# Fitting a nanobody to a bacterial transcriptional regulator

The surface this nanobody covers centers on a helix of its target, a transcriptional regulator from Pseudomonadota. The helix mixes charged, polar and greasy side chains, with loops close by. Every structure and binding effect here is computed, and nothing has been measured.

The target: MGIIKKETNVTPTFSEKPTPEEVKAARINAGLTQVQAAARFGYSLRNWQAKEDAGSNGRSLSIGEYELLLLMGNSHPTLVATHRVVTKLTNK

The starting nanobody: EVQLVESGGGVVQPGGSLRLSCAASGSISGIIFMAWYRQAPGKQRELVALITPKGKTESADSVKGRFTISRVNAKDTVYLQMNSLRPEDTALYYCYMYRIVGLRKRKYWGQGTLVTVSS

Backbone model:
């Protein structure tokens, strides 16, 4: 894209952190195991499991992390994400 | 507005099977997931099984391999197939829907359907 557009999405999509149930649903919808989600987001498995535990107040994903998880599952309410095409250098 | 109506509860012997149904009426847009919860006397309500719009599912460890959640895409009906029932599965089972409409979070609970597993 050659045009720089300053219309950024500075308004939060969500006004609060996700609940443990929302995190669990978003992970499952993205096709990730808890181990895979923990690794992708830089958490230990135990810390990830706490984010899906209803008794773990204050341990949830940040809003930005939740948005990324929704994008990975193609379930974000206003945004989509695609993988950048990576051209491998191969000789014939 | 969404209304959830559960059915299929009853009394069954250990080892038996039941199929719970949850019919959703009203608006069906913006669903994040549907689920079954249960609450036994004196216990907290707990998640039993969850299904996402893509049809991905997960069940609680205590029922994994025995209970299967499913959905009919042409109708907003969610099922819970319960096999190999045990006395500890006795509970009031609730259908649950979580949706986002215009960035507003909406949570819906059914009235519950009682499952009793007794010898």
């Amino acid at each position: 894209m050659g045009i720089i557009k300053k219309e950024t999405n500075v308004t939060p999509t969500f006004s609060e952190k996700p609940t443990p149930e929302e995190v669990k649903a978003a992970r499952i919808n993205a096709g990730l195991t808890q181990v895979q989600a923990a690794a992708r987001f830089g958490y230990s498995l135990r810390n990830w499991q706490a984010k899906e535990d209803a008794g773990s107040n204050g341990r949830s994903l940040s809003i930005g992390e939740y948005e990324l998880l929704l994008l990975m599952g193609n379930s974000h309410p206003t945004l989509v994400a695609t993988h950048r095409v990576v051209t491998k250098l191969t000789n014939k | 507005e969404v209304q959830l109506v559960e059915s299929g509860g009853g009394v069954v012997q250990p080892g038996g099977s039941l199929r719970l149904s949850c019919a959703a009426s009203g608006s069906i847009s913006g669903i994040i997931f549907m689920a079954w919860y249960r609450q036994a006397p004196g216990k907290q309500r707990e998640l039993v099984a969850l299904i996402t719009p893509k049809g991905k599912t997960e069940s609680a460890d205590s029922v994994k391999g025995r209970f299967t959640i499913s959905r009919v895409n042409a109708k907003d009906t969610v099922y819970l197939q319960m096999n190999s029932l045990r006395p500890e599965d006795t509970a009031l089972y609730y259908c649950y829907m979580y949706r986002i409409v215009g960035l507003r979070k909406r949570k819906y609970w059914g009235q519950g359907t009682l499952v009793t597993v007794s010898s």

Numbering runs sequentially along each chain, with no antibody scheme. At the start, the binder's CDR2 loop covers target Ala25, Ile28 and Asn29, while CDR3 reaches target Glu22. Each candidate changes the binder and is compared with the baseline, the best design so far.

## 1. What does leucine do at position 100?

Ile100Leu leaves predicted binding essentially unchanged. In CDR3, isoleucine only grazes target Phe14, whereas leucine rests against target Pro77. Trading one greasy contact for another seems to gain nothing, so the baseline stays.

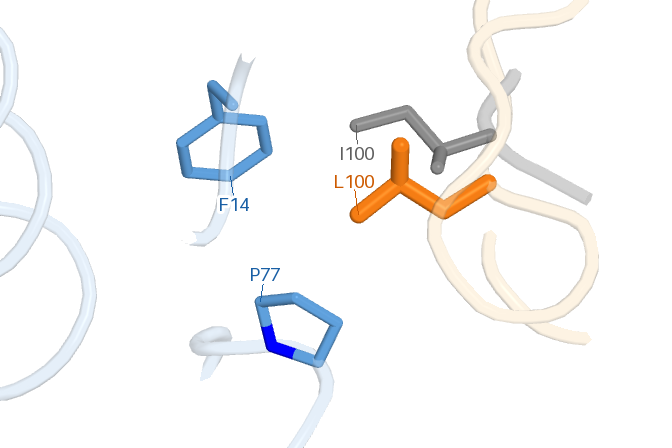
Ile100Leu near Phe14 and Pro77, with the old side chain gray, the new one orange and target residues blue. Only one of the repeated predictions is pictured each time, with dashes for its possible hydrogen bonds; the text goes by what most predictions agree on, which may be fewer bonds.

## 2. How does methionine fare there?

Ile100Met is predicted to be harmless, but no real help. The flexible side chain settles onto target Phe14, while binder Lys54 loses its hydrogen bond to target Gly73 and gains one to Asn29. Isoleucine stays.

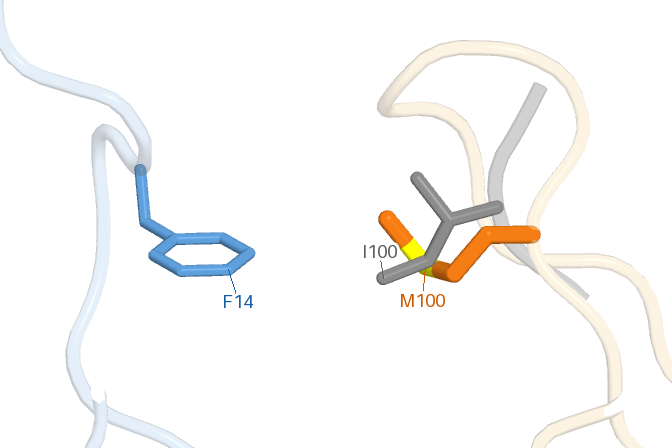
Ile100Met beside target Phe14.

## 3. What about the shorter valine?

With Ile100Val, the score is about level. Valine keeps no lasting hold on the target, suggesting that position 100 contributes little in this baseline, which is retained.

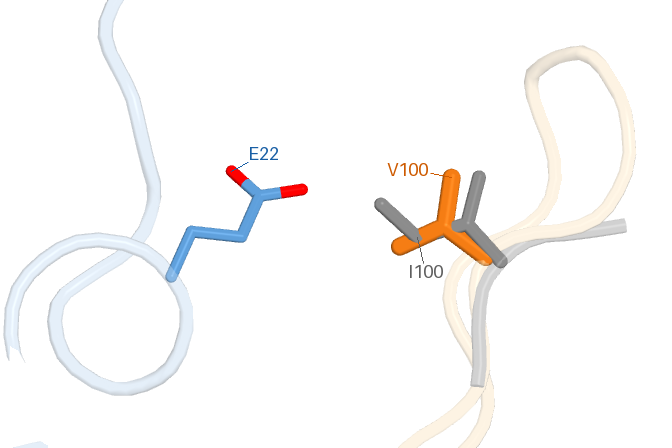
Ile100Val with target Glu22, the old binder laid onto the new pose.

## 4. What happens without a side chain at 56?

Lys56Gly makes little difference in silico and is not kept. The CDR2 lysine lies across target Ile28 and Asn29, while glycine just brushes Ile28. Added packing from binder Phe33, Leu50 and Thr52 may compensate.

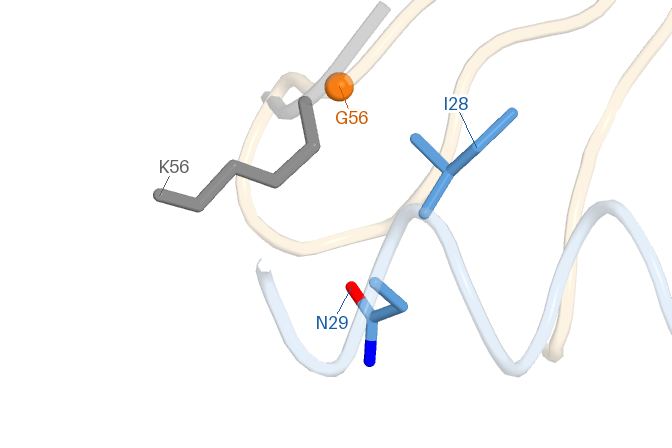
Lys56Gly beside target Ile28 and Asn29.

## 5. How does leucine compare with lysine at 105?

Lys105Leu reduces predicted binding and is dropped. The CDR3 lysine forms salt bridges with target Glu16 and Glu22; with leucine, the binder cannot be placed reliably. An uncharged, greasy side chain is probably a poor partner for these carboxylates.

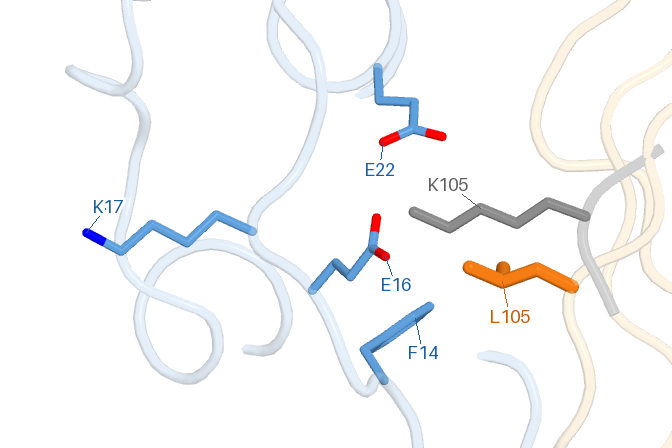
Lys105Leu among target Phe14, Glu16, Lys17 and Glu22.

## 6. What comes of changing 50, 58 and 103 together?

Leu50Gln + Glu58Thr + Leu103Ile underperforms badly in silico and is discarded. In CDR2, Leu50 covers target Ala25 and Glu58 pairs with target Lys24 and Arg27; CDR3's Leu103 only skims target Thr13. The candidate has no dependable binding geometry. Losing the charge pairing could explain that, but no change is isolated.

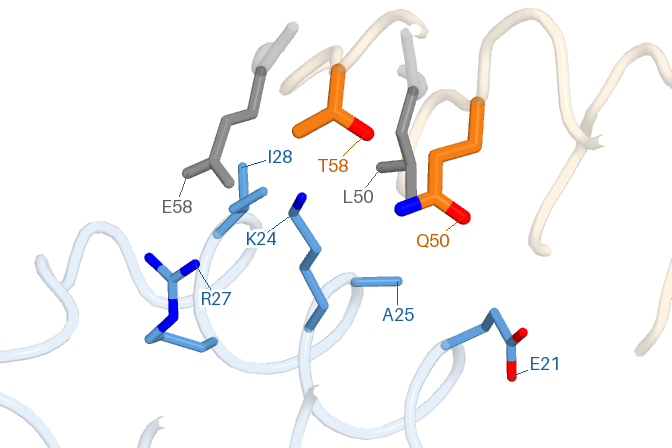
Glu58Thr and Leu50Gln near target Lys24, Ala25, Arg27 and Ile28.

## 7. What do greasy replacements at 52, 100 and 105 do?

Thr52Val + Ile100Leu + Lys105Leu is inferior by the score, with an uncertain placement, so the baseline stands. Valine matches threonine's shape but lacks the hydroxyl that bonds to target Asn29. Lys105Leu is already predicted to be harmful alone, however, so valine's share is unknown.

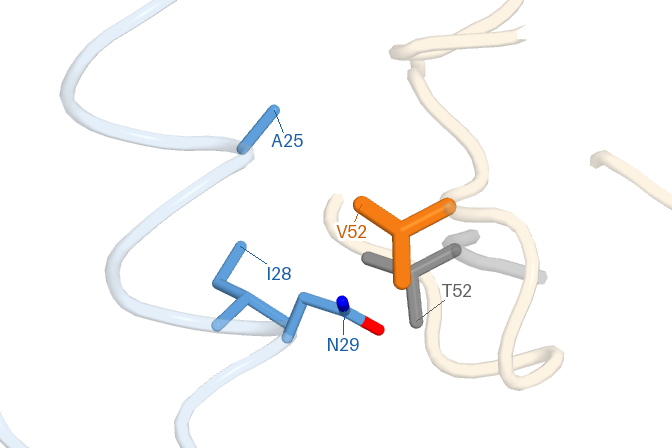
Thr52Val beside target Ala25, Ile28 and Asn29.

## 8. How does serine fit at 54?

Predicted binding holds steady with Lys54Ser. The CDR2 lysine leans on target Asn29 and bonds to the backbone of target Gly73. The shorter serine instead hydrogen-bonds to Asn29's side chain and backbone, apparently an even trade. Lysine stays.

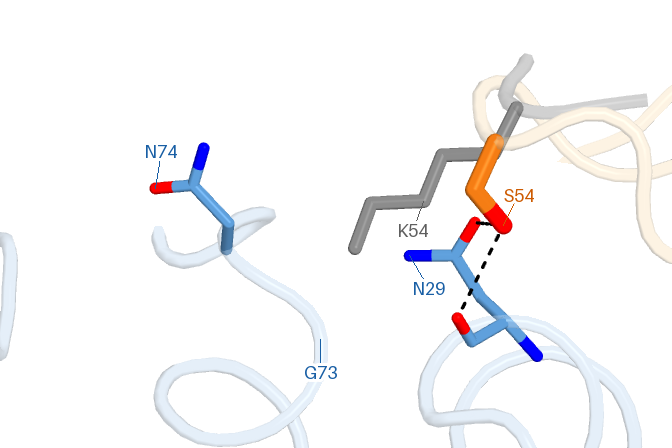
Lys54Ser near target Asn29, Gly73 and Asn74.

## 9. What does an aromatic ring do at 103?

Leu103Tyr improves predicted binding and becomes the baseline. Where leucine hardly reaches target Thr13, tyrosine lies between two target loops, against Pro12, Thr13 and Phe14 on one side and His76, Pro77 and Thr78 on the other. Its hydroxyl bonds to Thr78 and the Pro12 backbone. A broad ring with a polar tip seems well suited to this partly greasy, partly polar site.

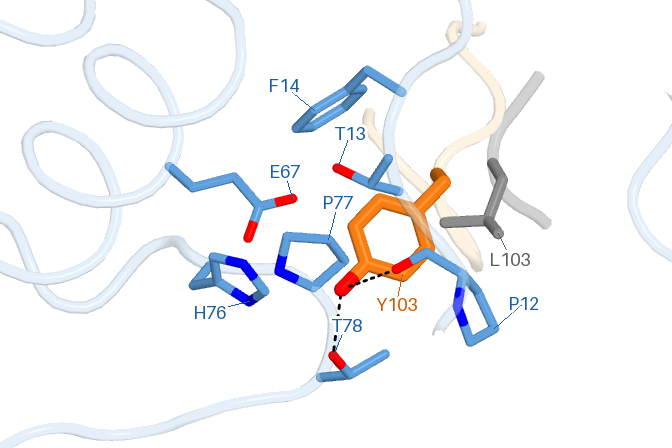
Leu103Tyr among target Pro12, Thr13, Phe14, His76, Pro77 and Thr78.

## 10. How does glutamine behave at 32?

Ile32Gln outperforms the baseline in silico and is carried forward. This CDR1 isoleucine makes only glancing contact with target Leu70 and Ser75. Glutamine hydrogen-bonds to both the backbone and side chain of Ser75, likely a better use of a polar loop edge.

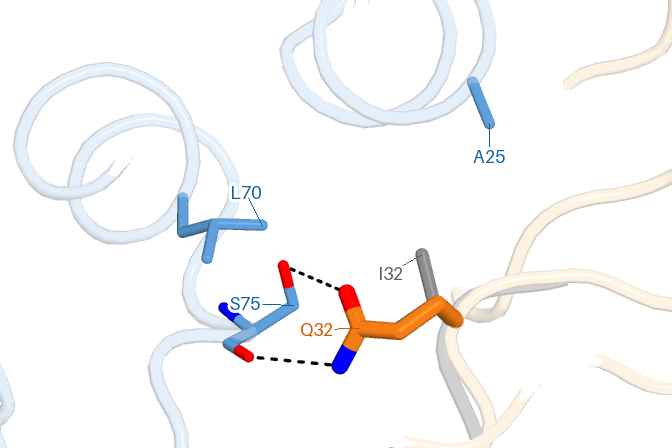
Ile32Gln near target Ala25, Leu70 and Ser75.

## 11. What follows from changes at 52, 57 and 107?

Thr52Leu + Thr57Tyr + Lys107Ser sharply reduces predicted binding, leaving no reliable placement, and is dropped. Leucine cannot reproduce Thr52's hydrogen bond to target Asn29. Binder Thr57 only brushes target Ile28, and Lys107 sits loosely by target Glu21 and Glu22. Added bulk or lost charge could also matter.

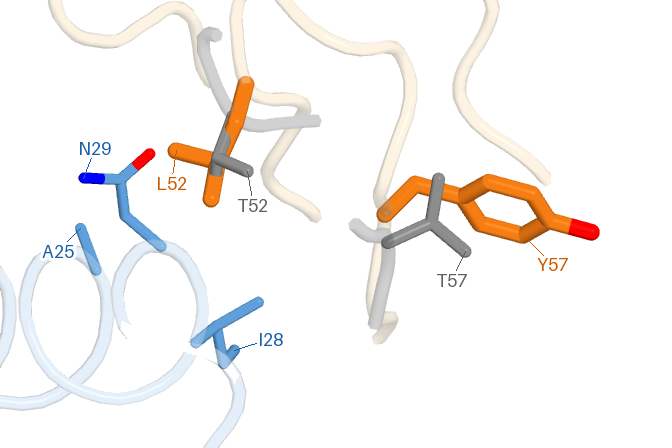
Thr52Leu and Thr57Tyr near target Ala25, Ile28 and Asn29.

## 12. What if glutamine and threonine trade places, with valine at 100?

Gln32Thr + Thr52Gln + Ile100Val is far inferior by the score, and its position on the target is uncertain. Threonine may be too short to reach target Ser75, and glutamine too long beside target Asn29. Ile100, by now touching target Phe14 and Pro77, also shrinks. The causes cannot be separated, and the baseline stays.

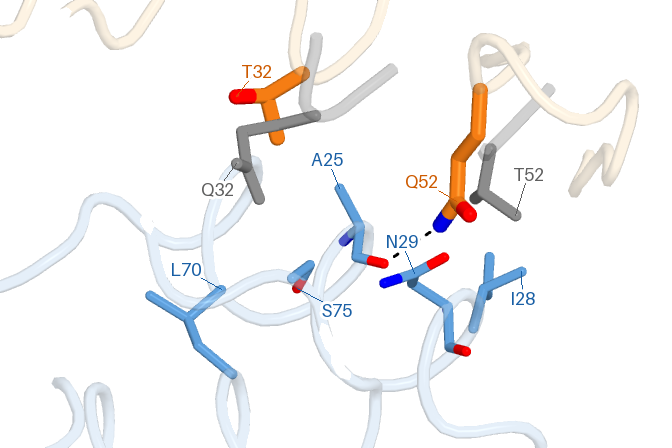
Thr52Gln and Gln32Thr near target Ile28, Asn29, Leu70 and Ser75.

## 13. What does a hydroxyl add at 33?

Phe33Tyr leaves predicted binding much as it is and is not adopted. The CDR1 ring keeps its contact with target Ala25 but loses Glu21. A new salt bridge from binder Lys107 to target Glu22 may offset that.

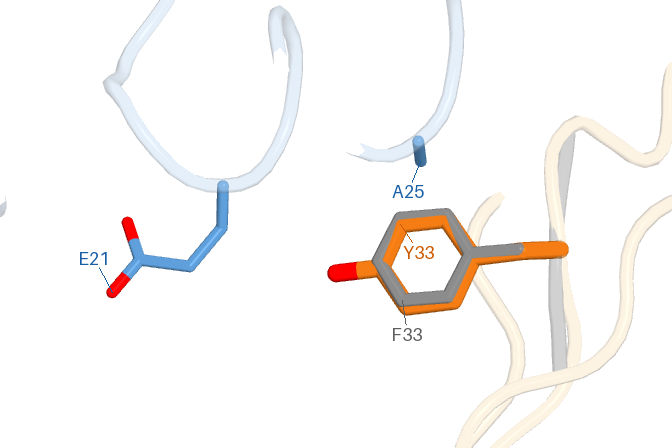
Phe33Tyr beside target Glu21 and Ala25.

## 14. Does size matter at 101?

Val101Ile is predicted to be harmless. Neither side chain at this CDR3 position engages the target consistently, so the extra carbon presumably has nothing to act on. Valine remains.

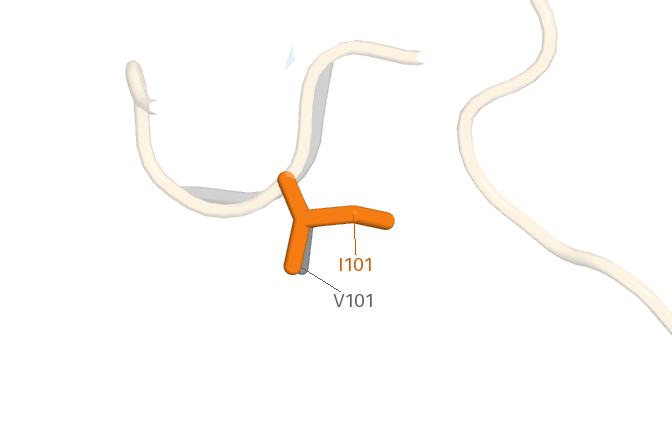
Val101Ile, with no target residue close enough to draw.

## 15. How do changes at 52, 102 and 103 combine?

Thr52Ile + Gly102Arg + Tyr103Ser underperforms by a wide margin in silico and is rejected. Ile52 fits against the target helix but loses the hydrogen bond to Asn29. Arg102 finds no stable partner, where glycine grazes target Pro77. Ser103 retains only target Thr13, and binder Gln32 lets go of target Ser75. Emptying the tyrosine site is a plausible cause, though not an isolated one.

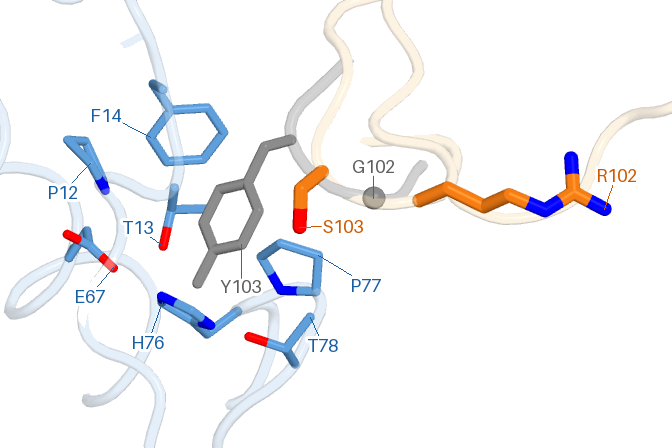
Tyr103Ser and Gly102Arg near target Pro12, Thr13, Phe14, His76, Pro77 and Thr78.

## 16. What happens when charges shift at 56, 58 and 98?

Lys56Leu + Glu58Asp + Tyr98Arg is superior by the score, and all three enter the baseline. Leu56 covers target Ile28 and Asn29 as lysine does, without the charge. Asp58 pairs with target Lys24, where glutamate pairs with Arg27. In CDR3, Arg98 turns tyrosine's hydrogen bond with target Glu22 into a salt bridge. The credit belongs to the set.

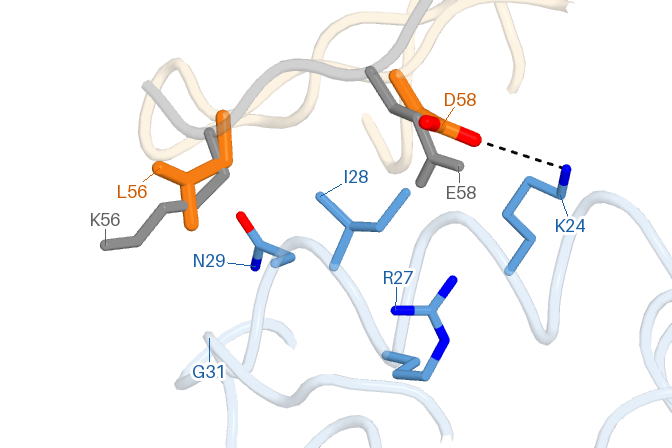
Lys56Leu and Glu58Asp near target Lys24, Arg27, Ile28 and Asn29.

## 17. How does asparagine compare at 56?

Leu56Asn performs about equally in silico, so leucine stays. Asparagine still touches target Ile28 and swaps packing on Asn29 for hydrogen bonds to the backbone of both. As with glycine earlier, the position looks tolerant.

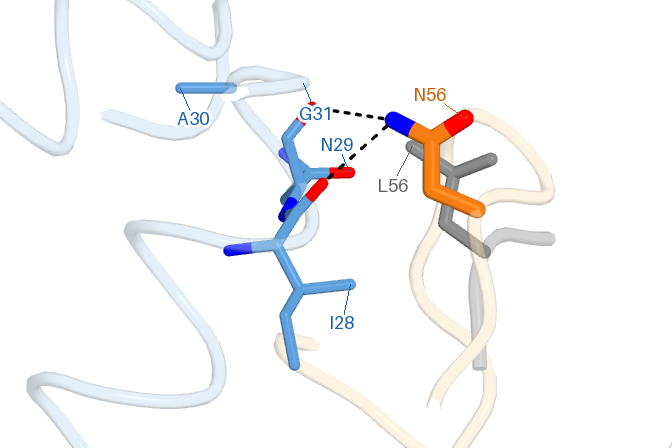
Leu56Asn beside target Ile28, Asn29, Ala30 and Gly31.

## 18. What does asparagine do at 98?

Arg98Asn is predicted to be helpful and is kept. A hydrogen bond replaces the salt bridge to target Glu22, while binder Gln32 regains a bond to target Ser75 and Ile100 gains contact with target Tyr66. The smaller side chain may let the loops settle better, though the contacts alone do not establish why.

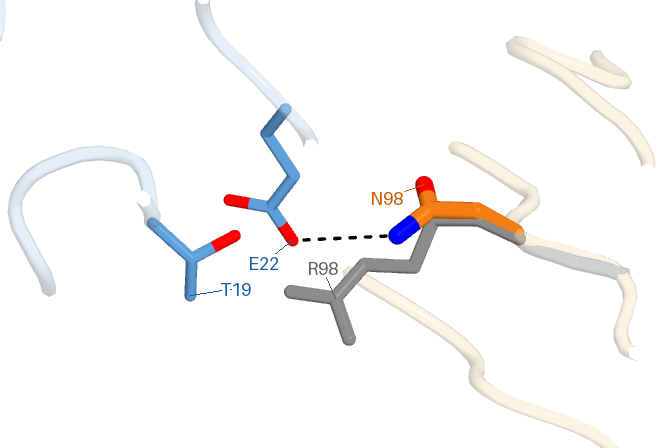
Arg98Asn near target Thr19 and Glu22.

## What does this target want from a binder?

The best design carries Ile32Gln + Lys56Leu + Glu58Asp + Tyr98Asn + Leu103Tyr. Its predicted binding is greatly improved over the start, and its interface is modelled with confidence.

The final nanobody: EVQLVESGGGVVQPGGSLRLSCAASGSISGIQFMAWYRQAPGKQRELVALITPKGLTDSADSVKGRFTISRVNAKDTVYLQMNSLRPEDTALYYCYMNRIVGYRKRKYWGQGTLVTVSS

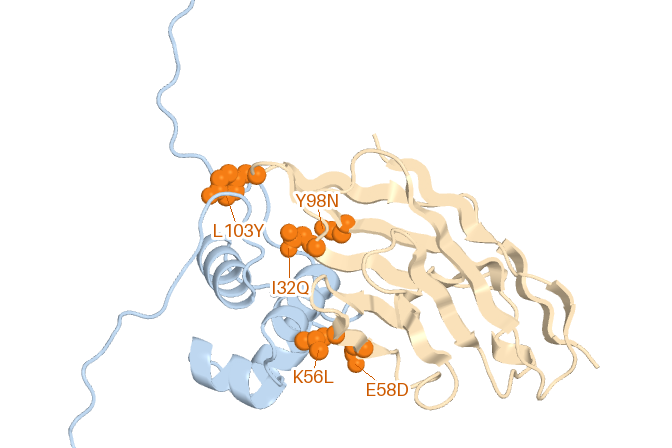
The final complex, with the target pale blue, the binder pale orange and side chains that differ from the start as orange spheres.

The predictions favor a tyrosine at binder position 103, filling the space between the target loops around Phe14 and Pro77; in the final model it bonds to target Glu67 and Thr78. They also favor glutamine at 32 for target Ser75. At target Glu22, they prefer lysine to leucine at 105 and a compact asparagine to arginine at 98, with binder Lys107 adding a salt bridge.

Along the target helix, the best model has greasy Phe33 and Leu50 over Ala25, a small hydroxyl-bearing Thr52 at Asn29, and an acid at 58 facing Lys24. Binder positions 54, 56, 100 and 101 tolerate the single changes tried.

The predictions argue against a greasy replacement for Lys105. Replacing Thr52, removing the acid at 58 or shrinking Tyr103 to serine also looks risky, although those warnings come only from combined changes.